# Designing a minibinder for an ArsR family regulator

A protein surface that mixes hydrophobic and charged side chains poses a chemical problem: a binder must cover the first kind without burying the second unpaired. Our example is a mostly helical site on an ArsR family transcriptional regulator from Halomicrobium. All structures and outcomes here are computed, and none has been tested experimentally.

Target sequence: MATQDRGERPNGFGDELERRRFVLHETRLDVLHQILAQPDGVLSVEELLYRNPDETEANLRYHVDELVDRGIVEKIPVPRAKSVDDPPTTFYAVTGEGIALLRAVSMYEEAAVWRSVYEQMERTDRIEAIENLETRPDVDYESRGATAQD

Starting binder, 69 residues: MTEEERAEARYDELAEIAAEEARELGLDVEPGSPQGRRLKRMALRVDRLPFSEEQKAEHRQVLIEELRR

The two are predicted to dock like this:
């Protein structure tokens, strides 16, 4: 009984359940699917806000920061682009650990279904300009998670 | 009625629409099941995007057909 009170390293069954519950939060799952759905595999906070119009900026940033703190999402800083006024300088990508966790809860494959929905989403001129910044990273998720499934 | 109750009523309305659309496409999804919750989440996510009502319905049909997988 007492062996599970405290001081335990996070290697047990309960720790895995907590991680799965964490990524199944509706807003965090939406963010992960939106990032994975992008052809170049990244989104800025402004692009995420556009995809989540019911979310406040503060709440969205909170969830993104929580994903980064847990190693599920990574920040990718980029040089300031000159072609757009006040451009994003940080993009977010899903890590290999994040992909593995989505697979563990059977939510990874759904991201591909969402790709066509988000591709058909209407863009403002500003959002289109951000999507075409030369400074954007390009992340290949197959290299990050294709072998981890085995 | 509070704002939370209005939002819940909208959510329930969308879930009912999506469930009927699924039945029309031959997919009988139990409302409380994991697939039923997935259908409701997908419908809500589509509804939040800047689409016309016609486009939202088209996207729901595509997503429902993917549930058949």
């Amino acid at each position: 009984m007492a062996t599970q009170d405290r001081g335990e390293r996070p290697n047990g069954f309960g720790d895995e359940l907590e991680r799965r519950r964490f990524v199944l939060h509706e807003t965090r799952l939406d963010v992960l699917h939106q990032i994975l759905a992008q052809p170049d595999g990244v989104l800025s906070v402004e692009e995420l806000l556009y995809r989540n119009p019911d979310e406040t900026e503060a709440n969205l940033r909170y969830h993104v920061d929580e994903l980064v703190d847990r190693g599920i999402v990574e920040k990718i800083p980029v040089p300031r682009a000159k072609s757009v006024d006040d451009p994003p300088t940080t993009f977010y990508a899903v890590t290999g650990e994040g992909i593995a966790l989505l697979r563990a809860v059977s939510m990874y494959e759904e991201a591909a279904v969402w790709r066509s929905v988000y591709e058909q989403m209407e863009r403002t001129d500003r959002i289109e300009a951000i999507e075409n910044l030369e400074t954007r990273p390009d992340v290949d998720y197959e290299s990050r998670g294709a072998t981890a499934q085995d | 009625m509070t704002e939370e109750e209005r939002a819940e009523a909208r959510y329930d309305e969308l879930a009912e629409i999506a469930a009927e659309e699924a039945r029309e496409l031959g997919l009988d999804v139990e409302p409380g099941s994991p697939q039923g919750r997935r259908l409701k989440r997908m419908a809500l996510r589509v509804d939040r995007l800047p689409f016309s009502e016609e486009q939202k319905a088209e996207h729901r049909q595509v997503l429902i057909e993917e549930l058949r997988r």

Mutations are always in the binder, and each variant is built on the running best and compared with it. The starting design has no reliably modelled binding position, so we begin without known contacts.

## The second helix and the following loop

The first variant, Val46→Phe, enlarges a hydrophobic side chain in helix 2. Its predicted affinity stands below that of the running best. It finds no dependable placement either, so contacts cannot explain the loss.

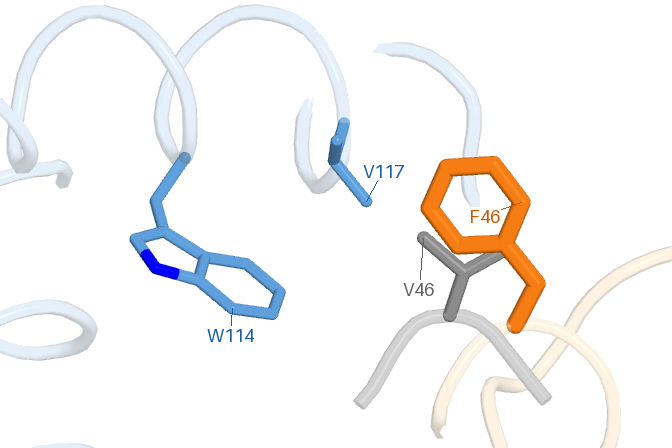
Val46→Phe with target Trp114 and Val117, showing the old side chain in gray, the new in orange and target residues in blue. In every panel, a dashed line is a polar contact in that particular model; the text follows the consensus of the predictions, so the two can differ.

Next come Arg41→Asn and Arg45→Tyr in helix 2, Phe51→Leu in the loop, and His59→Val in helix 3. Together they seem to leave predicted affinity lower. Two positive charges are gone, but with the docking unresolved we cannot assign a cause.

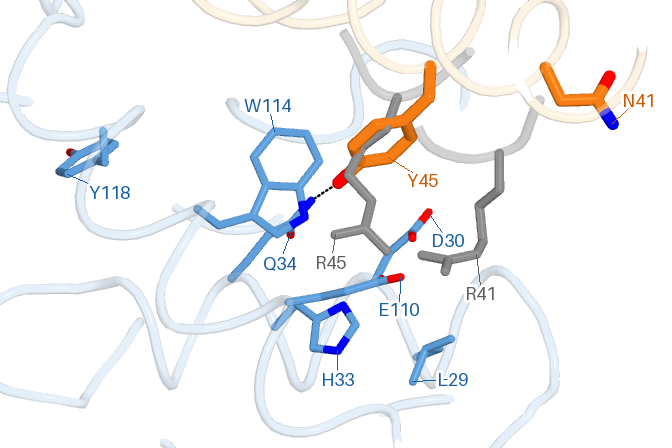
Arg45→Tyr and Arg41→Asn with target residues including Asp30, Glu110 and Trp114.

Arg41→Tyr alone exchanges a flexible cation for a neutral ring. It lowers computed affinity. No interface emerges, though this time the loss belongs to one position.

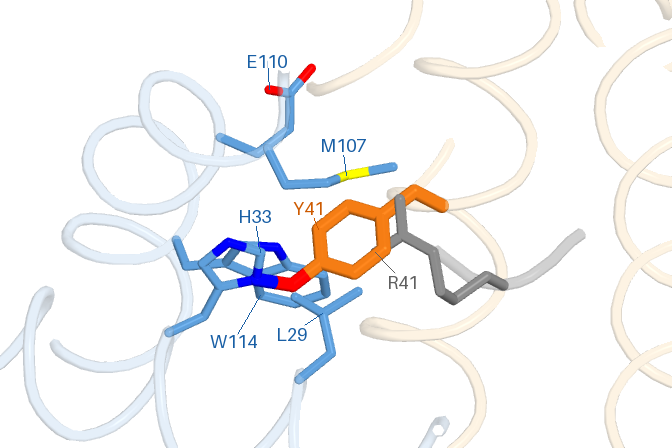
Arg41→Tyr with target residues including Leu29, Met107 and Glu110.

Arg41→Lys keeps the charge and is accompanied by Pro50→Asn, Phe51→Leu and Glu66→Leu. Predicted affinity is compromised. Placement remains uncertain, and the other mutations prevent a verdict on lysine itself.

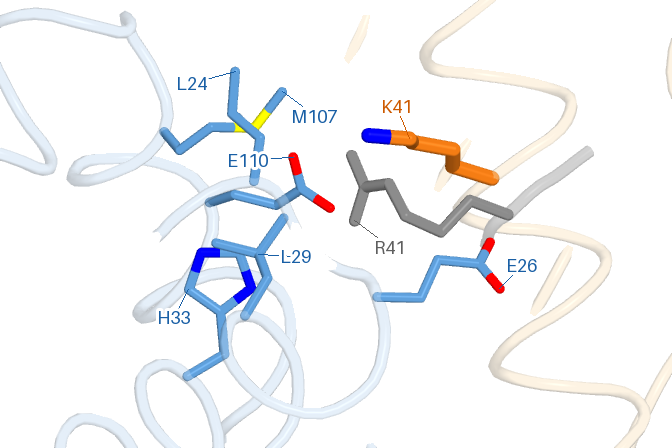
Arg41→Lys with target residues including Glu26, Leu29 and Glu110.

Leu49→Ile, Pro50→Ser and Phe51→Val rewrite the loop, while Glu66→Asp shortens an acid in helix 3. Modelled affinity falls below that of the running best. The loop loses a ring and a rigid proline, but there are no trustworthy contacts to show whether either matters.

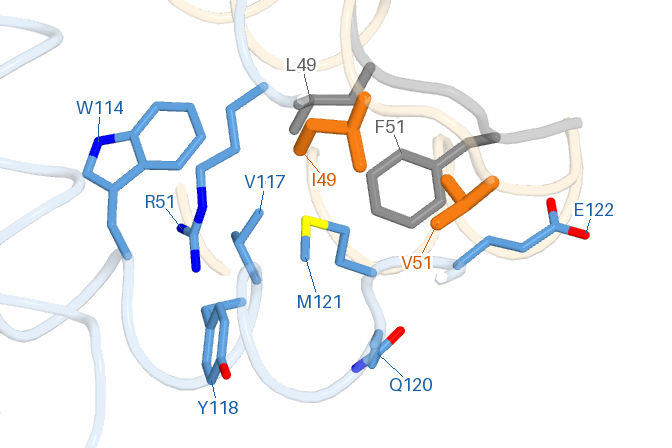
Leu49→Ile and Phe51→Val with target residues including Val117, Tyr118 and Met121.

Met42→Leu, Glu53→Pro, His59→Leu and Arg69→Gln appear to leave predicted affinity about where it was. A tie between two designs that lack a settled position says little about these residues, and the mutations are not kept.

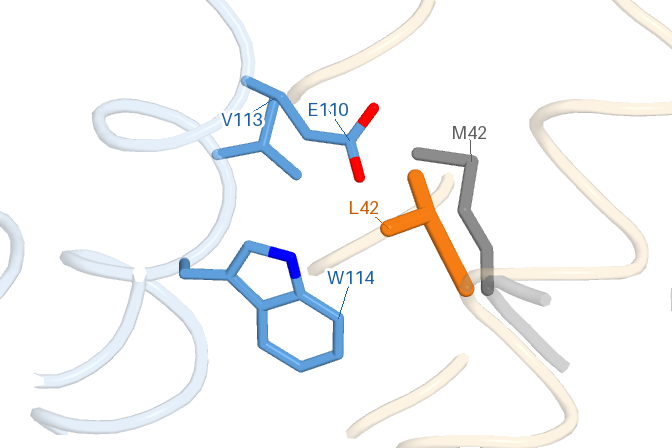
Met42→Leu with target Glu110, Val113 and Trp114.

Arg38→Asn and Arg45→Tyr neutralize two charges along helix 2. The pair reduces expected affinity. Weaker attraction to the target's acids is plausible, although no firm docking supports that inference.

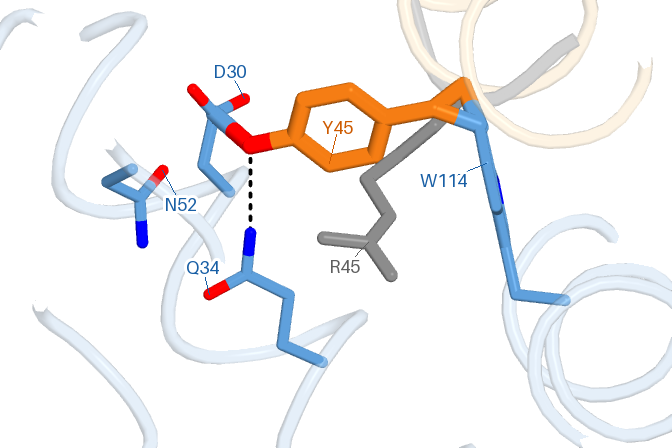
Arg45→Tyr with target Asp30, Gln34, Asn52 and Trp114, with the old binder laid onto the new pose.

Arg48→Glu reverses a charge, Leu49→Phe and Phe51→Met move the loop's ring, and Glu66→Pro enters helix 3. Affinity is predicted to suffer. Proline tends to disrupt helices, but the cause stays open because the binder is still unplaced. The starting design remains the running best.

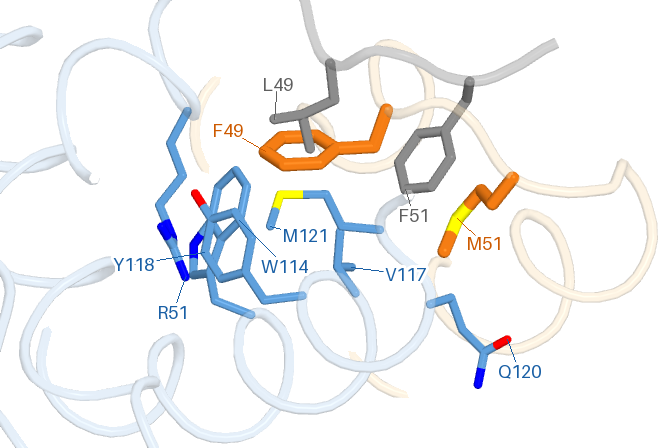
Leu49→Phe and Phe51→Met with target residues including Val117, Tyr118 and Met121.

## The third helix and its neighbours

Val62→Lys puts a long, charged side chain in place of a small hydrophobic one in helix 3. Predicted affinity stands far above that of the running best, and Lys62 is carried forward.

The binder now has a defined position. Its Arg38 and Arg41 form salt bridges with target Glu110, its Arg48 pairs with target Glu26, and its Phe51 and Leu63 cover hydrophobic surface. Yet Lys62 only grazes target Gln120, which hardly explains so large a gain. Lysine may suit a partly exposed position better, or favor the helix more than branched valine does.

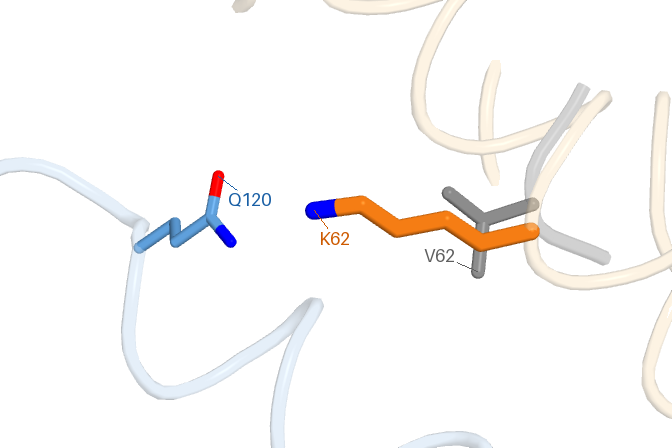
Val62→Lys with target Gln120.

Now consider Arg38→Ser, Arg41→Asn, Phe51→His and Glu66→Asp. Besides the arginines' bridges to target Glu110, Arg41 rests on target Met107, Phe51 on target Val117, Gln120 and Met121, and Glu66 on target Val113. The mutations leave computed affinity far lower. The defined position is lost, probably because charge pairing and hydrophobic cover weaken together.

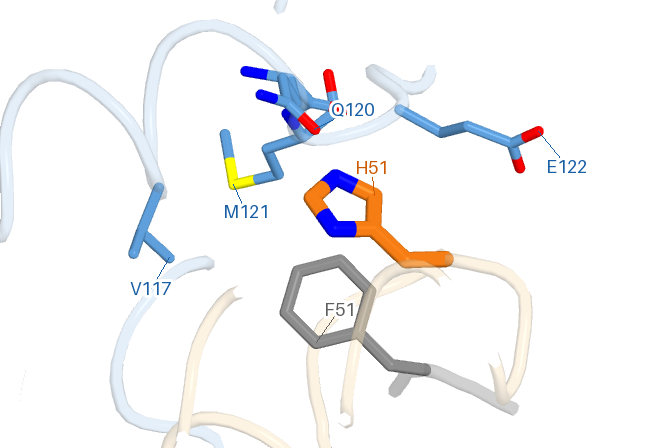
Phe51→His with target Val117, Gln120, Met121 and Glu122.

Arg38→Ser with Phe51→Pro alters the same bridge to target Glu110 and the same ring on target Val117, Gln120 and Met121. This sharply lowers predicted affinity, and the docking becomes uncertain. Keeping Arg41 is evidently insufficient, though we cannot divide the loss between the two mutations.

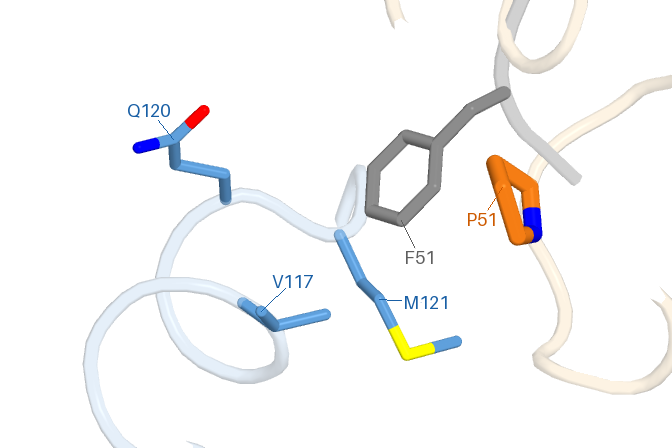
Phe51→Pro with target Val117, Gln120 and Met121, with the variant laid onto the earlier design's pose.

Arg38→Tyr, Arg41→His, Arg48→Tyr and Leu63→Trp introduce rings. The arginines pair with target Glu110 and Glu26, and Leu63 lies against target Val113 and Trp114. Modelled affinity is severely compromised, and no stable placement survives. These rings probably cannot replace the charge pairs, and tryptophan may also crowd the interface.

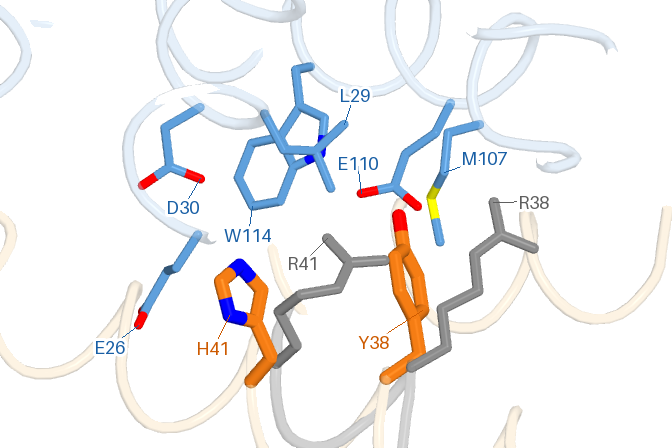
Arg41→His and Arg38→Tyr with target residues including Asp30, Met107 and Glu110, with the variant laid onto the earlier design's pose.

Arg38→Lys and Glu66→His change residues that contact target Glu110 and Val113, respectively. Predicted affinity stands above that of the running best, and both are kept. Lys38 preserves the salt bridge and adds packing on target Met107. His66 meets target Glu109 and Glu110 as well as Val113. Removing a negative charge beside those glutamates plausibly relieves repulsion, but neither mutation is tested alone.

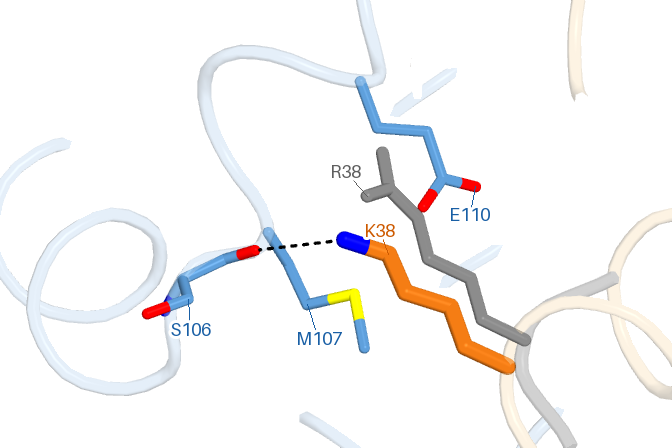
Arg38→Lys with target Ser106, Met107 and Glu110.

## The edges of the interface

The next variant combines Leu44→Ile, Arg48→Lys, Phe51→Leu and His66→Val. Leu44 has no steady target contact, Arg48 bridges to target Glu26, Phe51 covers target Val117, Gln120 and Met121, and His66 touches target Glu109, Glu110 and Val113. The combination leaves expected affinity lower.

Ile44 remains unengaged and Lys48 switches to target Asp54. Leu51 loses target Val117, while Val66 retains only target Val113. The binder's loop gains contacts with target Arg51 and Glu122, but helix 2 lets go of target Leu29 and Met107. The smaller side chains may cover too little surface for the new contacts to compensate.

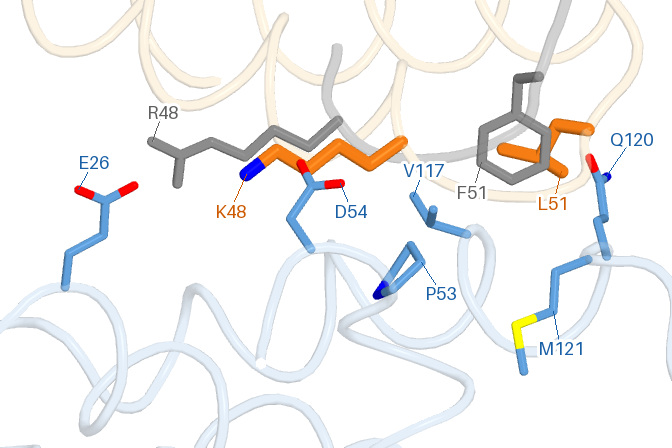
Phe51→Leu and Arg48→Lys with target residues including Glu26, Asp54, Val117 and Met121.

Arg41→Tyr returns, now with His59→Phe. Arg41 packs against target Leu29 and Met107 and bridges to target Glu110, while His59 touches target Val117 and Gln120. These mutations greatly reduce predicted affinity.

Phe59 keeps the histidine's partners, but Tyr41 trades all of arginine's for packing on target Glu26. The binder's loop also loses contacts with target Val117 and Met121, despite a new hydrogen bond from Lys62 to target Ser116. Tyr41 is the likelier cause, since it was also unfavorable alone.

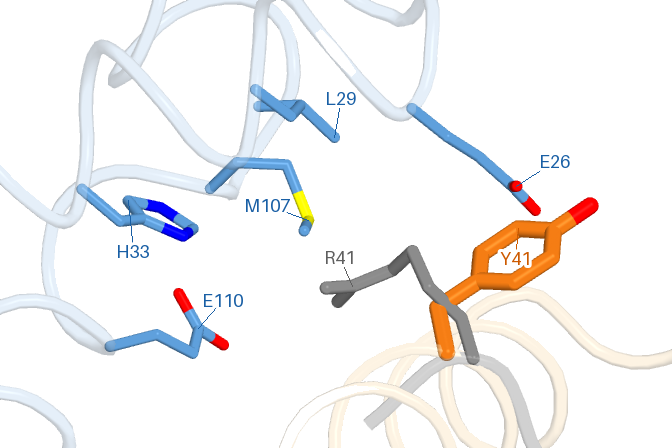
Arg41→Tyr with target residues including Glu26, Leu29, Met107 and Glu110.

## The surface around target Trp114

Leu63→Met offers a more flexible side chain where leucine meets target Val113 and Trp114. Computed affinity is essentially unaltered. Met63 retains only target Trp114, while binder Arg45 gains a salt bridge to target Glu110. The changes may offset each other, and Leu63 stays.

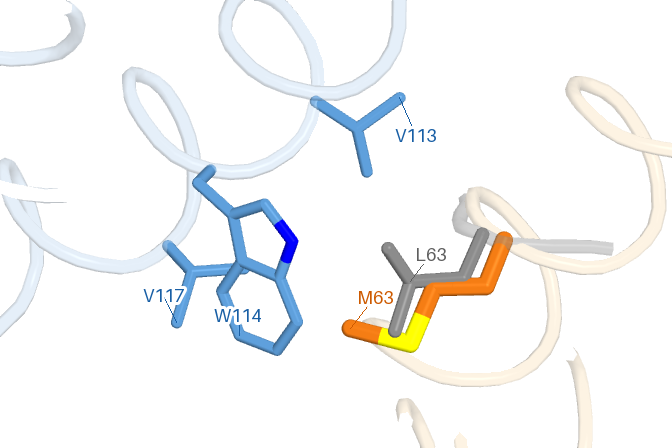
Leu63→Met with target Val113, Trp114 and Val117.

Lys38→Tyr, Met42→Leu, Leu49→Phe and Phe51→Ile all alter contacting residues. Lys38 engages target Met107 and Glu110, Met42 touches target Glu110 and Trp114, and Leu49 and Phe51 together cover target Val117, Tyr118, Gln120 and Met121. Predicted affinity stands far below that of the running best, and the binder loses its defined position. As in earlier large losses, the charge at 38 and the phenylalanine at 51 disappear together, a suggestive but unproven cause.

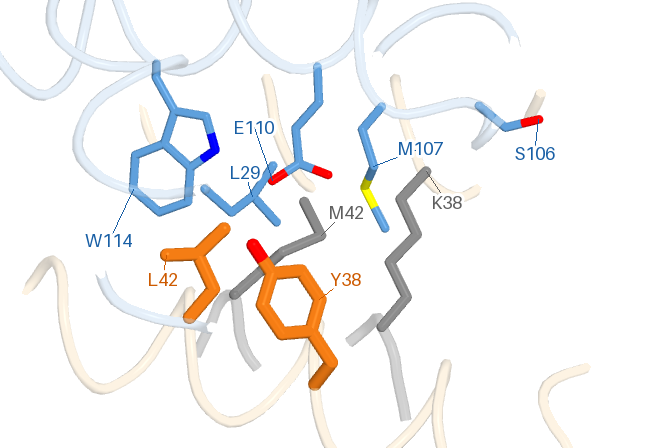
Lys38→Tyr and Met42→Leu with target residues including Met107, Glu110 and Trp114, with the variant laid onto the earlier design's pose.

Tyr11→Glu and Arg37→Leu, at positions without steady target contacts, accompany Met42→Phe and Leu63→Phe. Met42 lies on target Glu110 and Trp114, and Leu63 on target Val113 and Trp114. The set leaves predicted affinity higher, and all four are kept.

Phe42 spans target Val113, Trp114 and Val117, while Phe63 meets target Glu110 and Val113. Glu11 and Leu37 make no steady target contact. Binder Arg41 gains a bridge to target Asp30, and binder Arg45 exchanges its hydrogen bond to target His33 for bonds to target Asn52 and the backbone of target Arg51. Binder Lys38 loses its salt bridge, and Leu49 leaves target Met121. The rings plausibly fill the hydrophobic surface better, though no mutation can be credited alone.

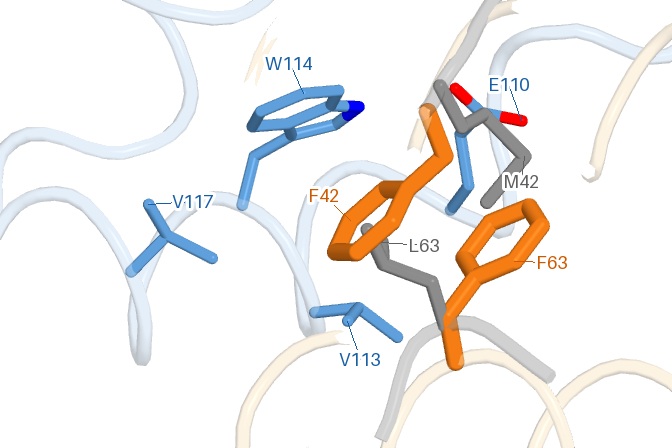
Met42→Phe and Leu63→Phe with target Glu110, Val113, Trp114 and Val117.

## What the target asks of a binder

This last variant is the best overall, with a confidently modelled interface and predicted affinity far above that of the start.

Final binder: MTEEERAEAREDELAEIAAEEARELGLDVEPGSPQGLKLKRFALRVDRLPFSEEQKAEHRQKFIEHLRR

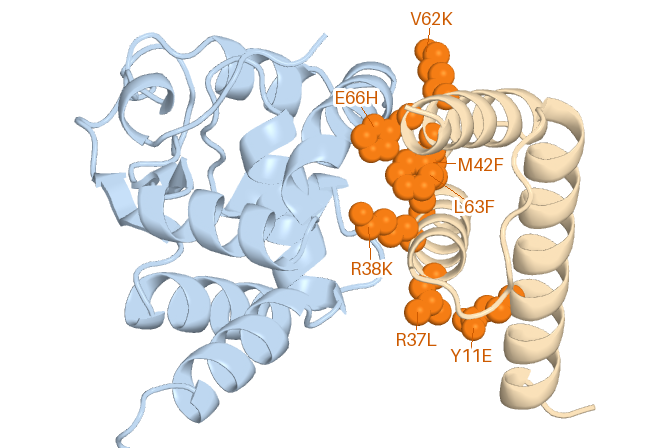
The final complex, with the target in pale blue, the binder in pale orange and side chains that differ from the start as orange spheres.

The predictions favor hydrophobic cover along the target helix bearing Val113, Trp114 and Val117, supplied by binder Phe42, Val46 and Phe63. In the binder's loop, Leu49 covers target Tyr118, Pro50 meets target Met121, and Phe51 spans target Val117, Gln120 and Met121.

Beside this patch, they favor long cations facing the target's acids. Binder Arg41 pairs with target Asp30 and Glu110, Arg45 with target Asp30 and Asp54, and Arg48 with target Asp54. Binder Lys38 rests on target Met107 and hydrogen-bonds to the backbone of target Ser106.

Along helix 3, they favor polar side chains at the margin: His59 against target Val117 and Gln120, His66 beside target Glu109 and Glu110, and Lys62, which comes with the decisive single gain and ends up hydrogen-bonded to target Ser116.

The predictions argue against phenylalanine at binder position 46 and tyrosine at 41, each unfavorable alone in the starting design. Neutralizing position 38 or replacing Phe51 also looks risky, although that evidence comes only from combined mutations.